# Reading a nanobody interface on a MoaD/ThiS family protein, substitution by substitution

The surface this binder covers is a mixed one: a greasy patch of methionine, leucine, isoleucine, valine and alanine, with several glutamates and a lysine set around it. The target is a MoaD/ThiS family protein from Euryarchaeota, and the binder is a nanobody (VHH).

Target: MLSQFFHLSEEDKIKIKVKLSAYYREIVGKKELNMELKEKITVNELMKMLVAEYPKLSEFTDYTMILLNHVYSDGTELIEDGDEIALFPPLDGG

Starting nanobody: EVQLVESGGGLVQAGGSLRLSCVASGIDISDDVLAWYRQPPGNERDWVATIFRSITYIADSVKGRFTVSRDNAKNTLYLQMNSLEPEDTATYYCWDTDTKIWGQGTLVTVSS

Computed backbone of the complex, before any changes:
């Protein structure tokens, strides 16, 4: 009987992975983050939330290359459940 | 002038509660990414909590004891601190990530 009352719904939570390389990894101290979101946000909004916790990231956010599920992102895409976001520095040293 | 002003700090005994407020003026913070930080005496500022819309993150050291919220009609960010411990003694700051503005801080002292 208790198991029927403890049916857990995942419909209100979005689970994502953020992969961090180079100085992003150094600032955060992890190569990846597993995050839960209660609503859909854009990639740019996610970046702001990372800066809120790790302010040193703000020095690099304007030049960050972002991949959303292995495809370059301009930051305007909405993040969906199961998405993978990867943060890279500019490849040309830029 | 754009300002963030914290209030609600004070002296409280261990096990007590406080609610901090951060009132913004000169800007609308309703859709900003906002955070609370704290600076214990003689230490660096440590992240405490982040809020954006319905999304909140709380530092592990205070999870289950602190909650963050906002009232957009009052342009105000809150930090509810329960079950306070002496280790929570610090100056608490609000931070607006979008504007990079810090508040002036409010001192919380938790006595044993």
């Amino acid at each position: 009987m208790l198991s029927q009352f403890f049916h857990l719904s995942e419909e209100d939570k979005i689970k994502i992975k953020v992969k961090l390389s180079a100085y992003y990894r150094e600032i955060v101290g992890k190569k990846e983050l597993n995050m839960e979101l209660k609503e859909k946000i854009t990639v740019n909004e996610l970046m702001k939330m990372l800066v809120a916790e790790y302010p040193k990231l703000s020095e690099f956010t304007d030049y960050t290359m972002i991949l959303l599920n292995h495809v370059y992102s301009d930051g305007t895409e909405l993040i969906e459940d199961g998405d993978e976001i990867a943060l890279f520095p500019p490849l040309d040293g830029g | 002038e754009v300002q963030l002003v914290e209030s609600g700090g004070g002296l409280v005994q261990a096990g007590g509660s406080l609610r901090l407020s951060c009132v913004a003026s000169g800007i609308d913070i309703s859709d900003d990414v906002l955070a609370w930080y704290r600076q214990p005496p003689g230490n660096e500022r440590d992240w405490v909590a982040t809020i954006f819309r319905s999304i909140t993150y709380i530092a592990d050291s205070v999870k289950g004891r602190f909650t963050v919220s906002r009232d957009n009609a009052k342009n105000t960010l809150y930090l509810q601190m329960n079950s306070l411990e002496p280790e929570d003694t610090a100056t608490y700051y609000c931070w607006d990530t979008d504007t990079k503005i810090w508040g002036q801080g409010t001192l919380v002292t938790v006595s044993s």

Numbering simply counts along each chain, so it won't match standard antibody schemes, and the same number can occur in both proteins.

On the target, E45, K48, M49, V51, A52, E53 and P55 lie in helices, M35 and L37 in strands, and E39 and I41 in loops. In the starting pose, the nanobody's CDR2 does much of the work. F52 and I55 cover the greasy patch, R53 forms salt bridges with target E39 and E45, and S54 hydrogen-bonds to E39 through both backbone and side chain. V33 in CDR1 sits on K48 and M49, while CDR3 supplies T97 against V51 and A52 and D98 in a salt bridge with K48. D31 is less comfortable, a negative charge close to E45.

Everything here, poses and outcomes alike, comes from computation; nobody has checked any of it at the bench.

## Step 1: A35V + T50W + S54W

Affinity annotation (A35V + T50W + S54W): a large predicted decline from the baseline, which stayed as it was. Binder A35 had only grazed target A52, and T50 had only light contact with M49, A52 and E53. S54 held E39 with its two hydrogen bonds. The variant had no reliably predicted pose, so its new contacts can't be read. All three replacements are bulkier, and my inference is that this snug surface had little room for them.

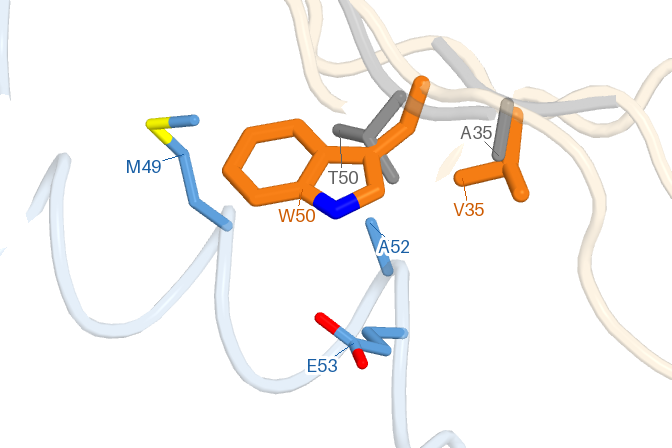
Close-up of T50W and A35V laid onto the earlier design's pose, with the old side chains gray, the new ones orange and target residues M49, A52 and E53 blue. The close-ups each come from a single predicted structure, whose polar contacts are dashed; only those that persist from model to model count as bonds in the text.

## Step 2: A35G + T97R

A35G + T97R vs. the baseline (predicted binding): a large advantage to the baseline, which was kept. A35 made only slight contact with target A52, but T97 rested on V51 and A52. Again the model gave no trustworthy placement for the variant. A plausible inference is that a long, charged arginine suits those two nonpolar residues poorly, though the glycine came along too and can't be cleared.

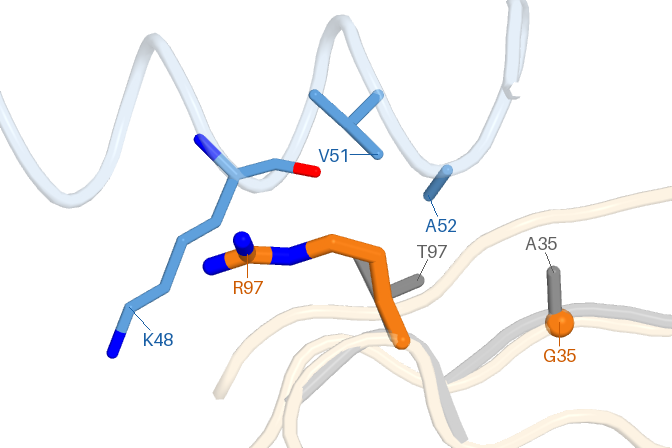
Close-up of T97R and A35G laid onto the earlier design's pose, with target residues K48, V51 and A52.

## Step 3: Y57R + D98N

From what the model says, Y57R + D98N likely enhances binding, and the pair became the new baseline. Y57 had packed on target M35 and M49, with its side chain hydrogen-bonded to the backbone of E36. R57 kept M35, gave up the rest, and gained a salt bridge with E53. N98 lost D98's salt bridge with K48 and kept only a faint touch there, while T97 moved off A52. The likeliest gain is the new pairing of opposite charges at E53, but the two substitutions weren't separated.

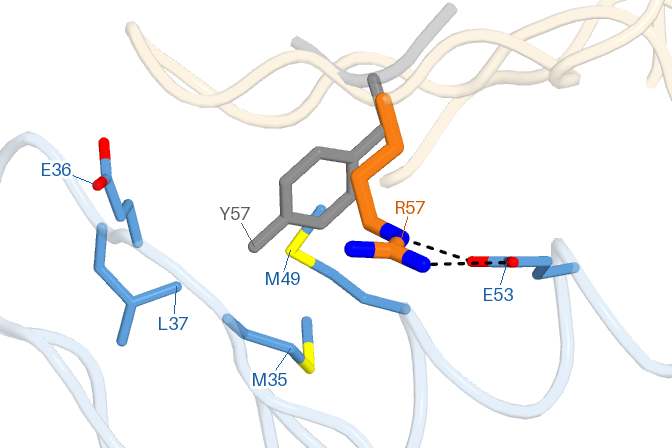
Close-up of Y57R, with target residues M35, E36, L37, M49 and E53.

## Step 4: V33E + S54R

Per the model, binding after V33E + S54R, relative to the baseline, moves sharply downward, so the baseline didn't change. V33 had packed on target K48 and M49, and S54 had its paired hydrogen bonds to E39. No dependable pose came out for the variant. Glutamate might have been expected to like K48, but I'd infer that a charge is a poor replacement for valine against M49.

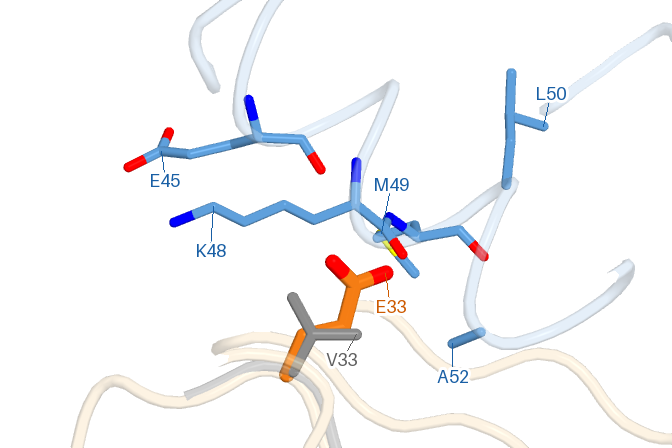
Close-up of V33E laid onto the earlier design's pose, with target residues E45, K48, M49, L50 and A52.

## Step 5: S54Y + N98R

Under the S54Y + N98R variant, interaction with the target is predicted to be strongly disfavoured, and the baseline held. Here the pose was readable. Y54 kept the backbone hydrogen bond to target E39 but lost the one made by the serine side chain. R98 found no stable partner in place of N98's faint touch on K48, and T97 regained A52. The lost hydrogen bond points the right way, but these contacts don't account for so large a drop.

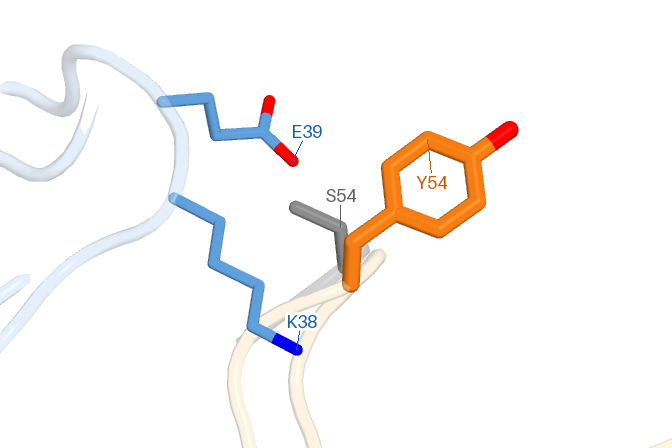
Close-up of S54Y, with target residues K38 and E39.

## Step 6: I55L + R57F + T97M

Affinity annotation (I55L + R57F + T97M): a large predicted decline from the baseline, which was retained. I55 had covered target L37, E39, I41 and M49, R57 had packed on M35 and paired with E53, and T97 had touched K48 and V51. The model couldn't settle the variant into a clear pose. Phenylalanine can't replace arginine's charge opposite E53, which may be part of the cost.

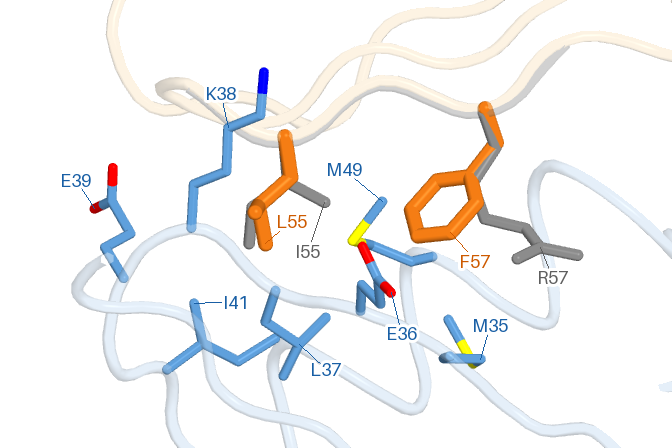
Close-up of I55L and R57F laid onto the earlier design's pose, with target residues M35, E36, L37, K38, E39, I41 and M49.

## Step 7: F52L + T97F

F52L + T97F vs. the baseline (predicted binding): advantage to the variant, which was carried forward. L52 kept target E45 and M49 but let go of I41. F97 touched the same K48 and V51 as the threonine had. Elsewhere, binder D31 no longer sat close to E45. Easing that clash of like charges is one possible reason for the gain; the direct contacts of the two new side chains don't explain it.

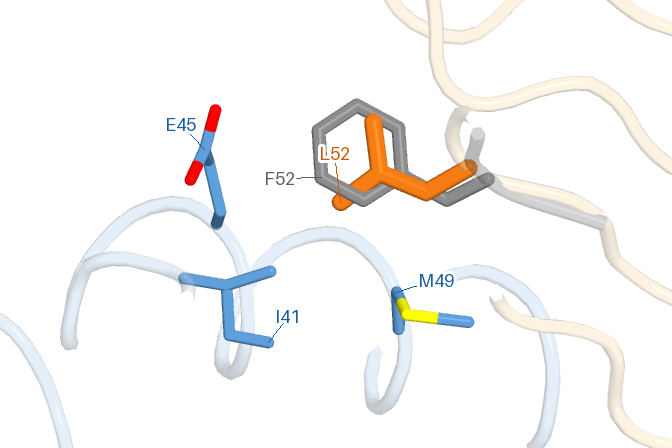
Close-up of F52L, with target residues I41, E45 and M49.

## Step 8: L52F + R53V + F97Y

From what the model says, L52F + R53V + F97Y likely diminishes binding by a wide margin, and the baseline was left alone. L52 had packed on target E45 and M49, F97 on K48 and V51, and R53 had paired with both E39 and E45. The variant's pose was too uncertain to interpret. My inference is that R53V hurt, because valine has no charge to offer two glutamates.

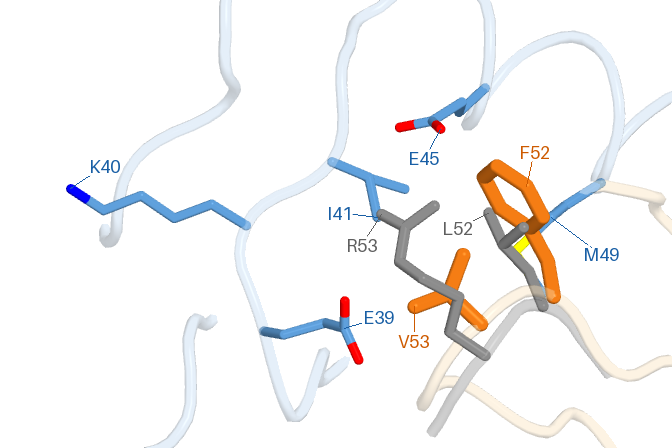
Close-up of L52F and R53V laid onto the earlier design's pose, with target residues E39, K40, I41, E45 and M49.

## Step 9: V33R + T50S + R53Y

Per the model, binding after V33R + T50S + R53Y, relative to the baseline, moves steeply downward, so nothing was carried over. V33 had packed on target K48 and M49, T50 had lightly touched M49, A52 and E53, and R53 had held E39 and E45. No convincing pose emerged. V33R would put a positive charge where valine had met K48, a likely source of repulsion.

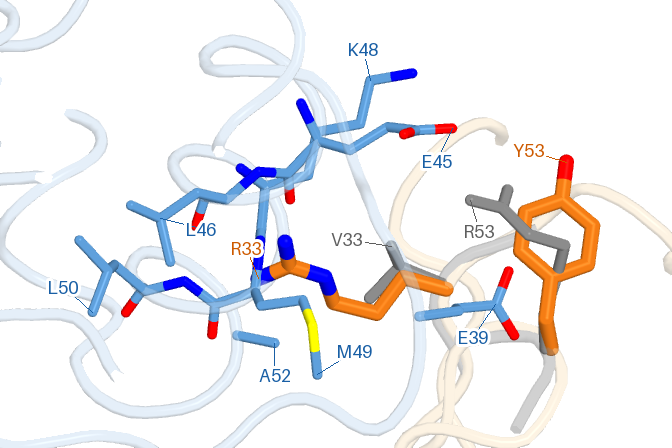
Close-up of R53Y and V33R laid onto the earlier design's pose, with target residues E39, E45, L46, K48, M49, L50 and A52.

## Step 10: S54G + I55D + F97H

Under the S54G + I55D + F97H variant, interaction with the target is predicted to be disfavoured, and the baseline stood. G54 kept its backbone hydrogen bond to target E39 but had no side chain to make the second. D55 held L37, reached K38, and hydrogen-bonded through its side chain to the backbone of K38 and E39, yet it lost I41 and M49. H97 kept F97's contacts. L52 gained I41 and R57 gained M49. The negative charge of D55 close to E39 probably counted against it.

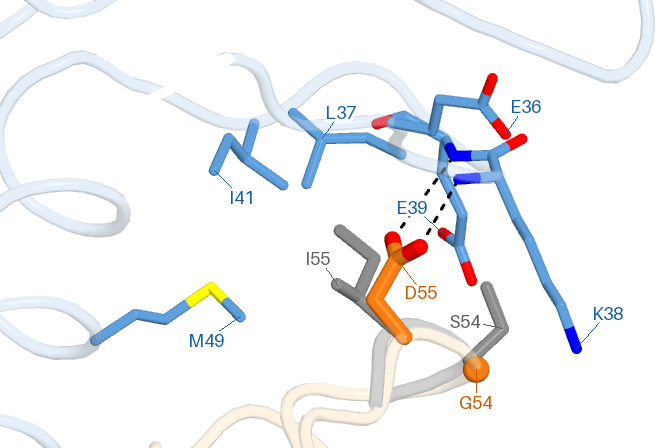
Close-up of I55D and S54G, with target residues E36, L37, K38, E39, I41 and M49.

## Step 11: I55W + W95N

Affinity annotation (I55W + W95N): a predicted decline from the baseline, which remained in place. W55 spread over target M35, L37, K38, I41, L46 and M49, losing only E39. T50 gained M49 and A52, and L52 gained I41. Against that, N95 lost W95's packing on A52, and F97 came off K48. Swapping a large aromatic for a small polar side chain beside A52 may have outweighed the gains, though the pairing leaves that unproven.

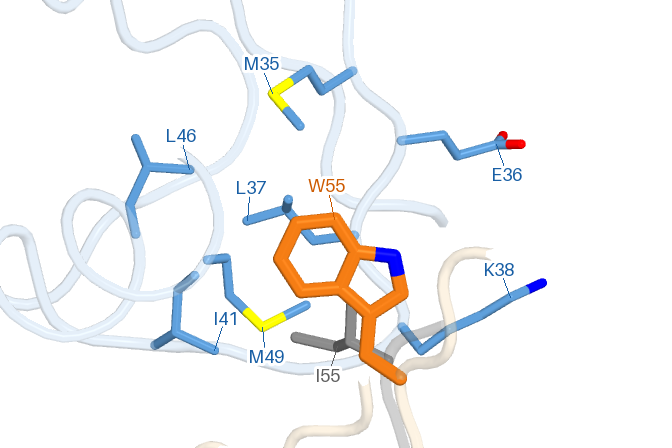
Close-up of I55W, with target residues M35, E36, L37, K38, I41, L46 and M49.

## Step 12: R53F + R57N

R53F + R57N vs. the baseline (predicted binding): a large advantage to the baseline, which was kept. R53 had paired with target E39 and E45, and R57 with E53 while packing on M35. The variant's placement couldn't be trusted. Both replacements are uncharged, so the simplest inference is that the glutamates lost their positive partners.

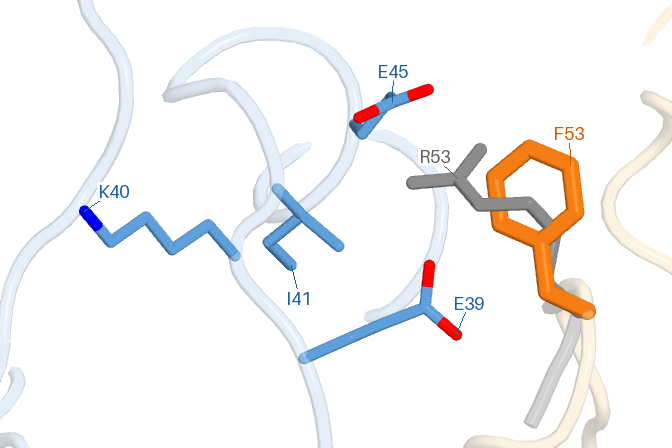
Close-up of R53F laid onto the earlier design's pose, with target residues E39, K40, I41 and E45.

## Step 13: S54D + R57G + N98R

From what the model says, S54D + R57G + N98R likely diminishes binding severely, and the baseline persisted. S54 had made its two hydrogen bonds to target E39, R57 had held M35 and E53, and N98 had barely reached K48. The new contacts are unknown for want of a solid pose. Glycine has no side chain with which to reach E53, which probably contributed.

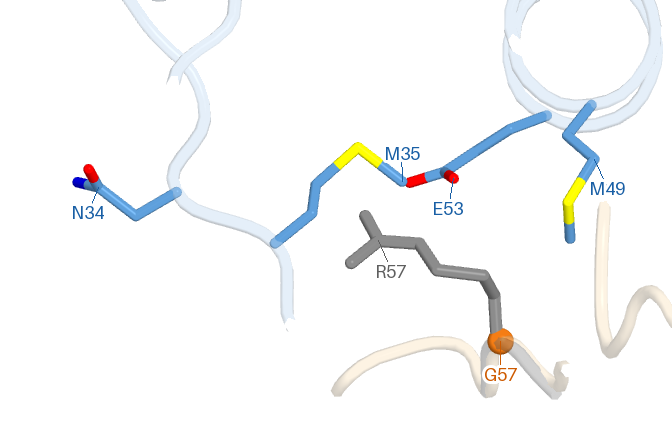
Close-up of R57G laid onto the earlier design's pose, with target residues N34, M35, M49 and E53.

## Step 14: V33W + R53N + F97M

Per the model, binding after V33W + R53N + F97M, relative to the baseline, moves far downward, and the baseline was unchanged. V33 had packed on target K48 and M49, R53 had bridged E39 and E45, and F97 had covered K48 and V51. The predicted pose was again unreliable. Asparagine is polar but neutral, so it can't restore R53's salt bridges, a likely part of the loss.

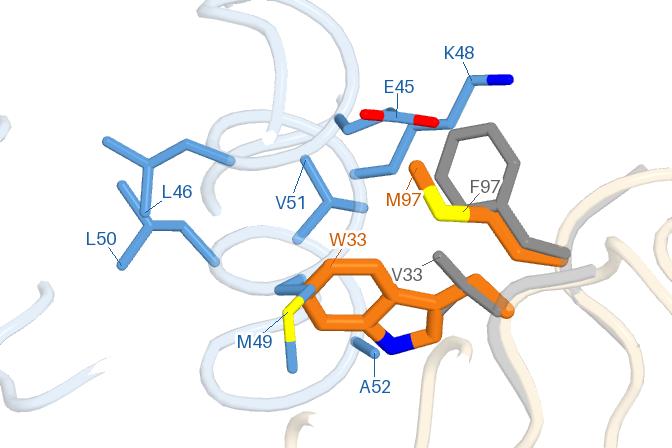
Close-up of V33W and F97M laid onto the earlier design's pose, with target residues E45, L46, K48, M49, L50, V51 and A52.

## Step 15: S54D + F97I

Under the S54D + F97I variant, interaction with the target is predicted to be disfavoured, so the baseline went forward untouched. D54 lost both hydrogen bonds to target E39 and left a negative charge near that glutamate. I97 touched A52 but not K48 or V51, I55 lost I41, and W95 lost A52. Repulsion between D54 and E39 is a reasonable inference, with the weaker packing as a second suspect.

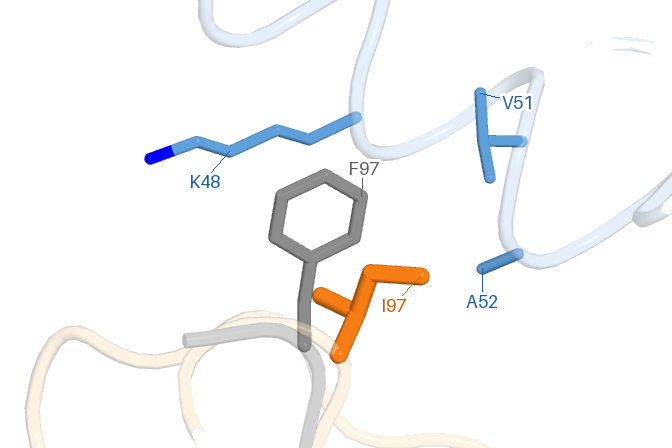
Close-up of F97I, with target residues K48, V51 and A52.

## Step 16: D31N + F97V + K100N

Affinity annotation (D31N + F97V + K100N): a predicted improvement over the baseline, and the trio became the new one. V97 kept target K48 and V51 and added A52. Positions 31 and 100 had no steady target contact before or after. T50 gained A52, L52 gained I41 and R57 gained M49, while I55 lost I41. Compact, nonpolar valine seems a good match for V51 and A52, but the other two substitutions may have helped indirectly.

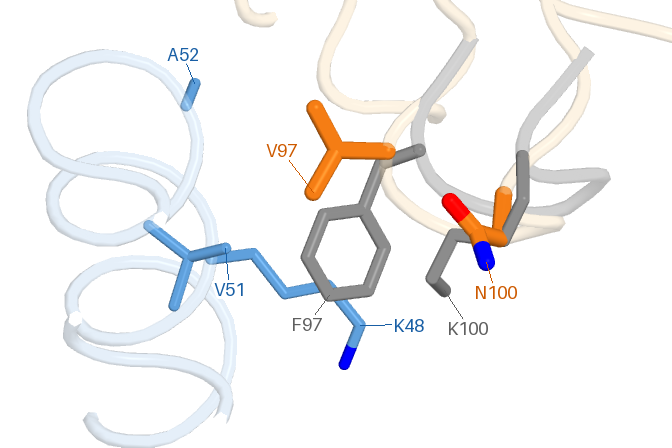
Close-up of F97V and K100N, with target residues K48, V51 and A52.

## Step 17: L52R + S54Q

L52R + S54Q vs. the baseline (predicted binding): a large advantage to the baseline, which stayed. L52 had packed on target I41, E45 and M49, and S54 had its two hydrogen bonds to E39. The model offered no firm pose for the variant. Arginine could in principle have met E45, but a charged side chain is a poor swap for leucine against I41 and M49, which may explain the loss.

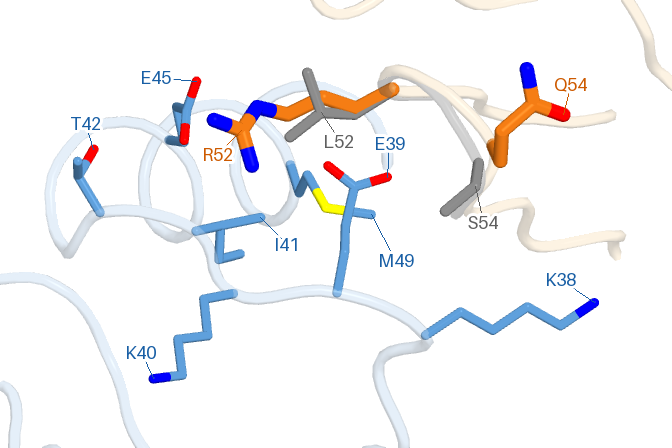
Close-up of L52R and S54Q laid onto the earlier design's pose, with target residues K38, E39, K40, I41, T42, E45 and M49.

## The best design overall

The baseline from step 16 finished as the best design, predicted to be far better than the start. It carries D31N, F52L, Y57R, T97V, D98N and K100N.

Final nanobody: EVQLVESGGGLVQAGGSLRLSCVASGIDISNDVLAWYRQPPGNERDWVATILRSITRIADSVKGRFTVSRDNAKNTLYLQMNSLEPEDTATYYCWDVNTNIWGQGTLVTVSS

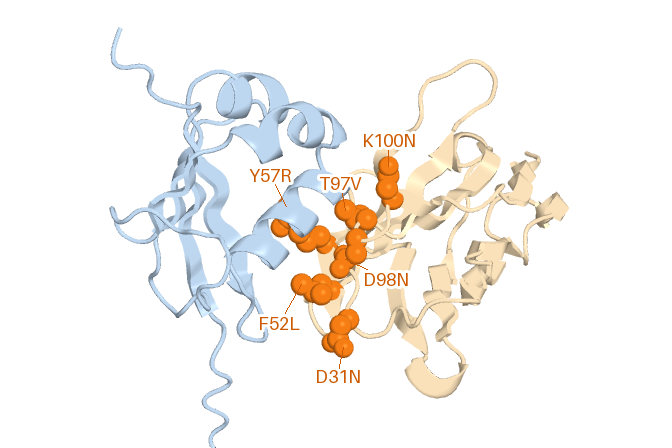
The whole final complex, with the target pale blue, the binder pale orange and the side chains that differ from the start shown as orange spheres.

## What this target wants from a binder

Every step combined substitutions, so these are leanings in the predictions rather than isolated effects.

The predictions favor positive charge facing the target's glutamates. Binder R53 serves E39 and E45, and every replacement tried there (V, Y, F, N) came in a much weaker variant. R57 serves E53, and F, N and G fared no better.

They favor modest nonpolar side chains over the greasy patch: V33 on K48 and M49, L52 on I41, E45 and M49, and I55 on L37, E39 and M49. Charge at any of these positions went with a loss, and extra reach from W55 didn't rescue its variant. At 97, valine on K48, V51 and A52 is in the best design, while R, M, Y, H and I appeared only in losing combinations. W95 looks worth keeping for its packing on V51, A52 and P55.

S54 is best left as serine, since it bonds to E39 through both backbone and side chain, and none of its six replacements appeared in a winning variant. Keep T50 small, and keep N98, as arginine there lost twice in company. Above all, avoid placing acids near E39 or E45, and avoid trading away the arginines for grease.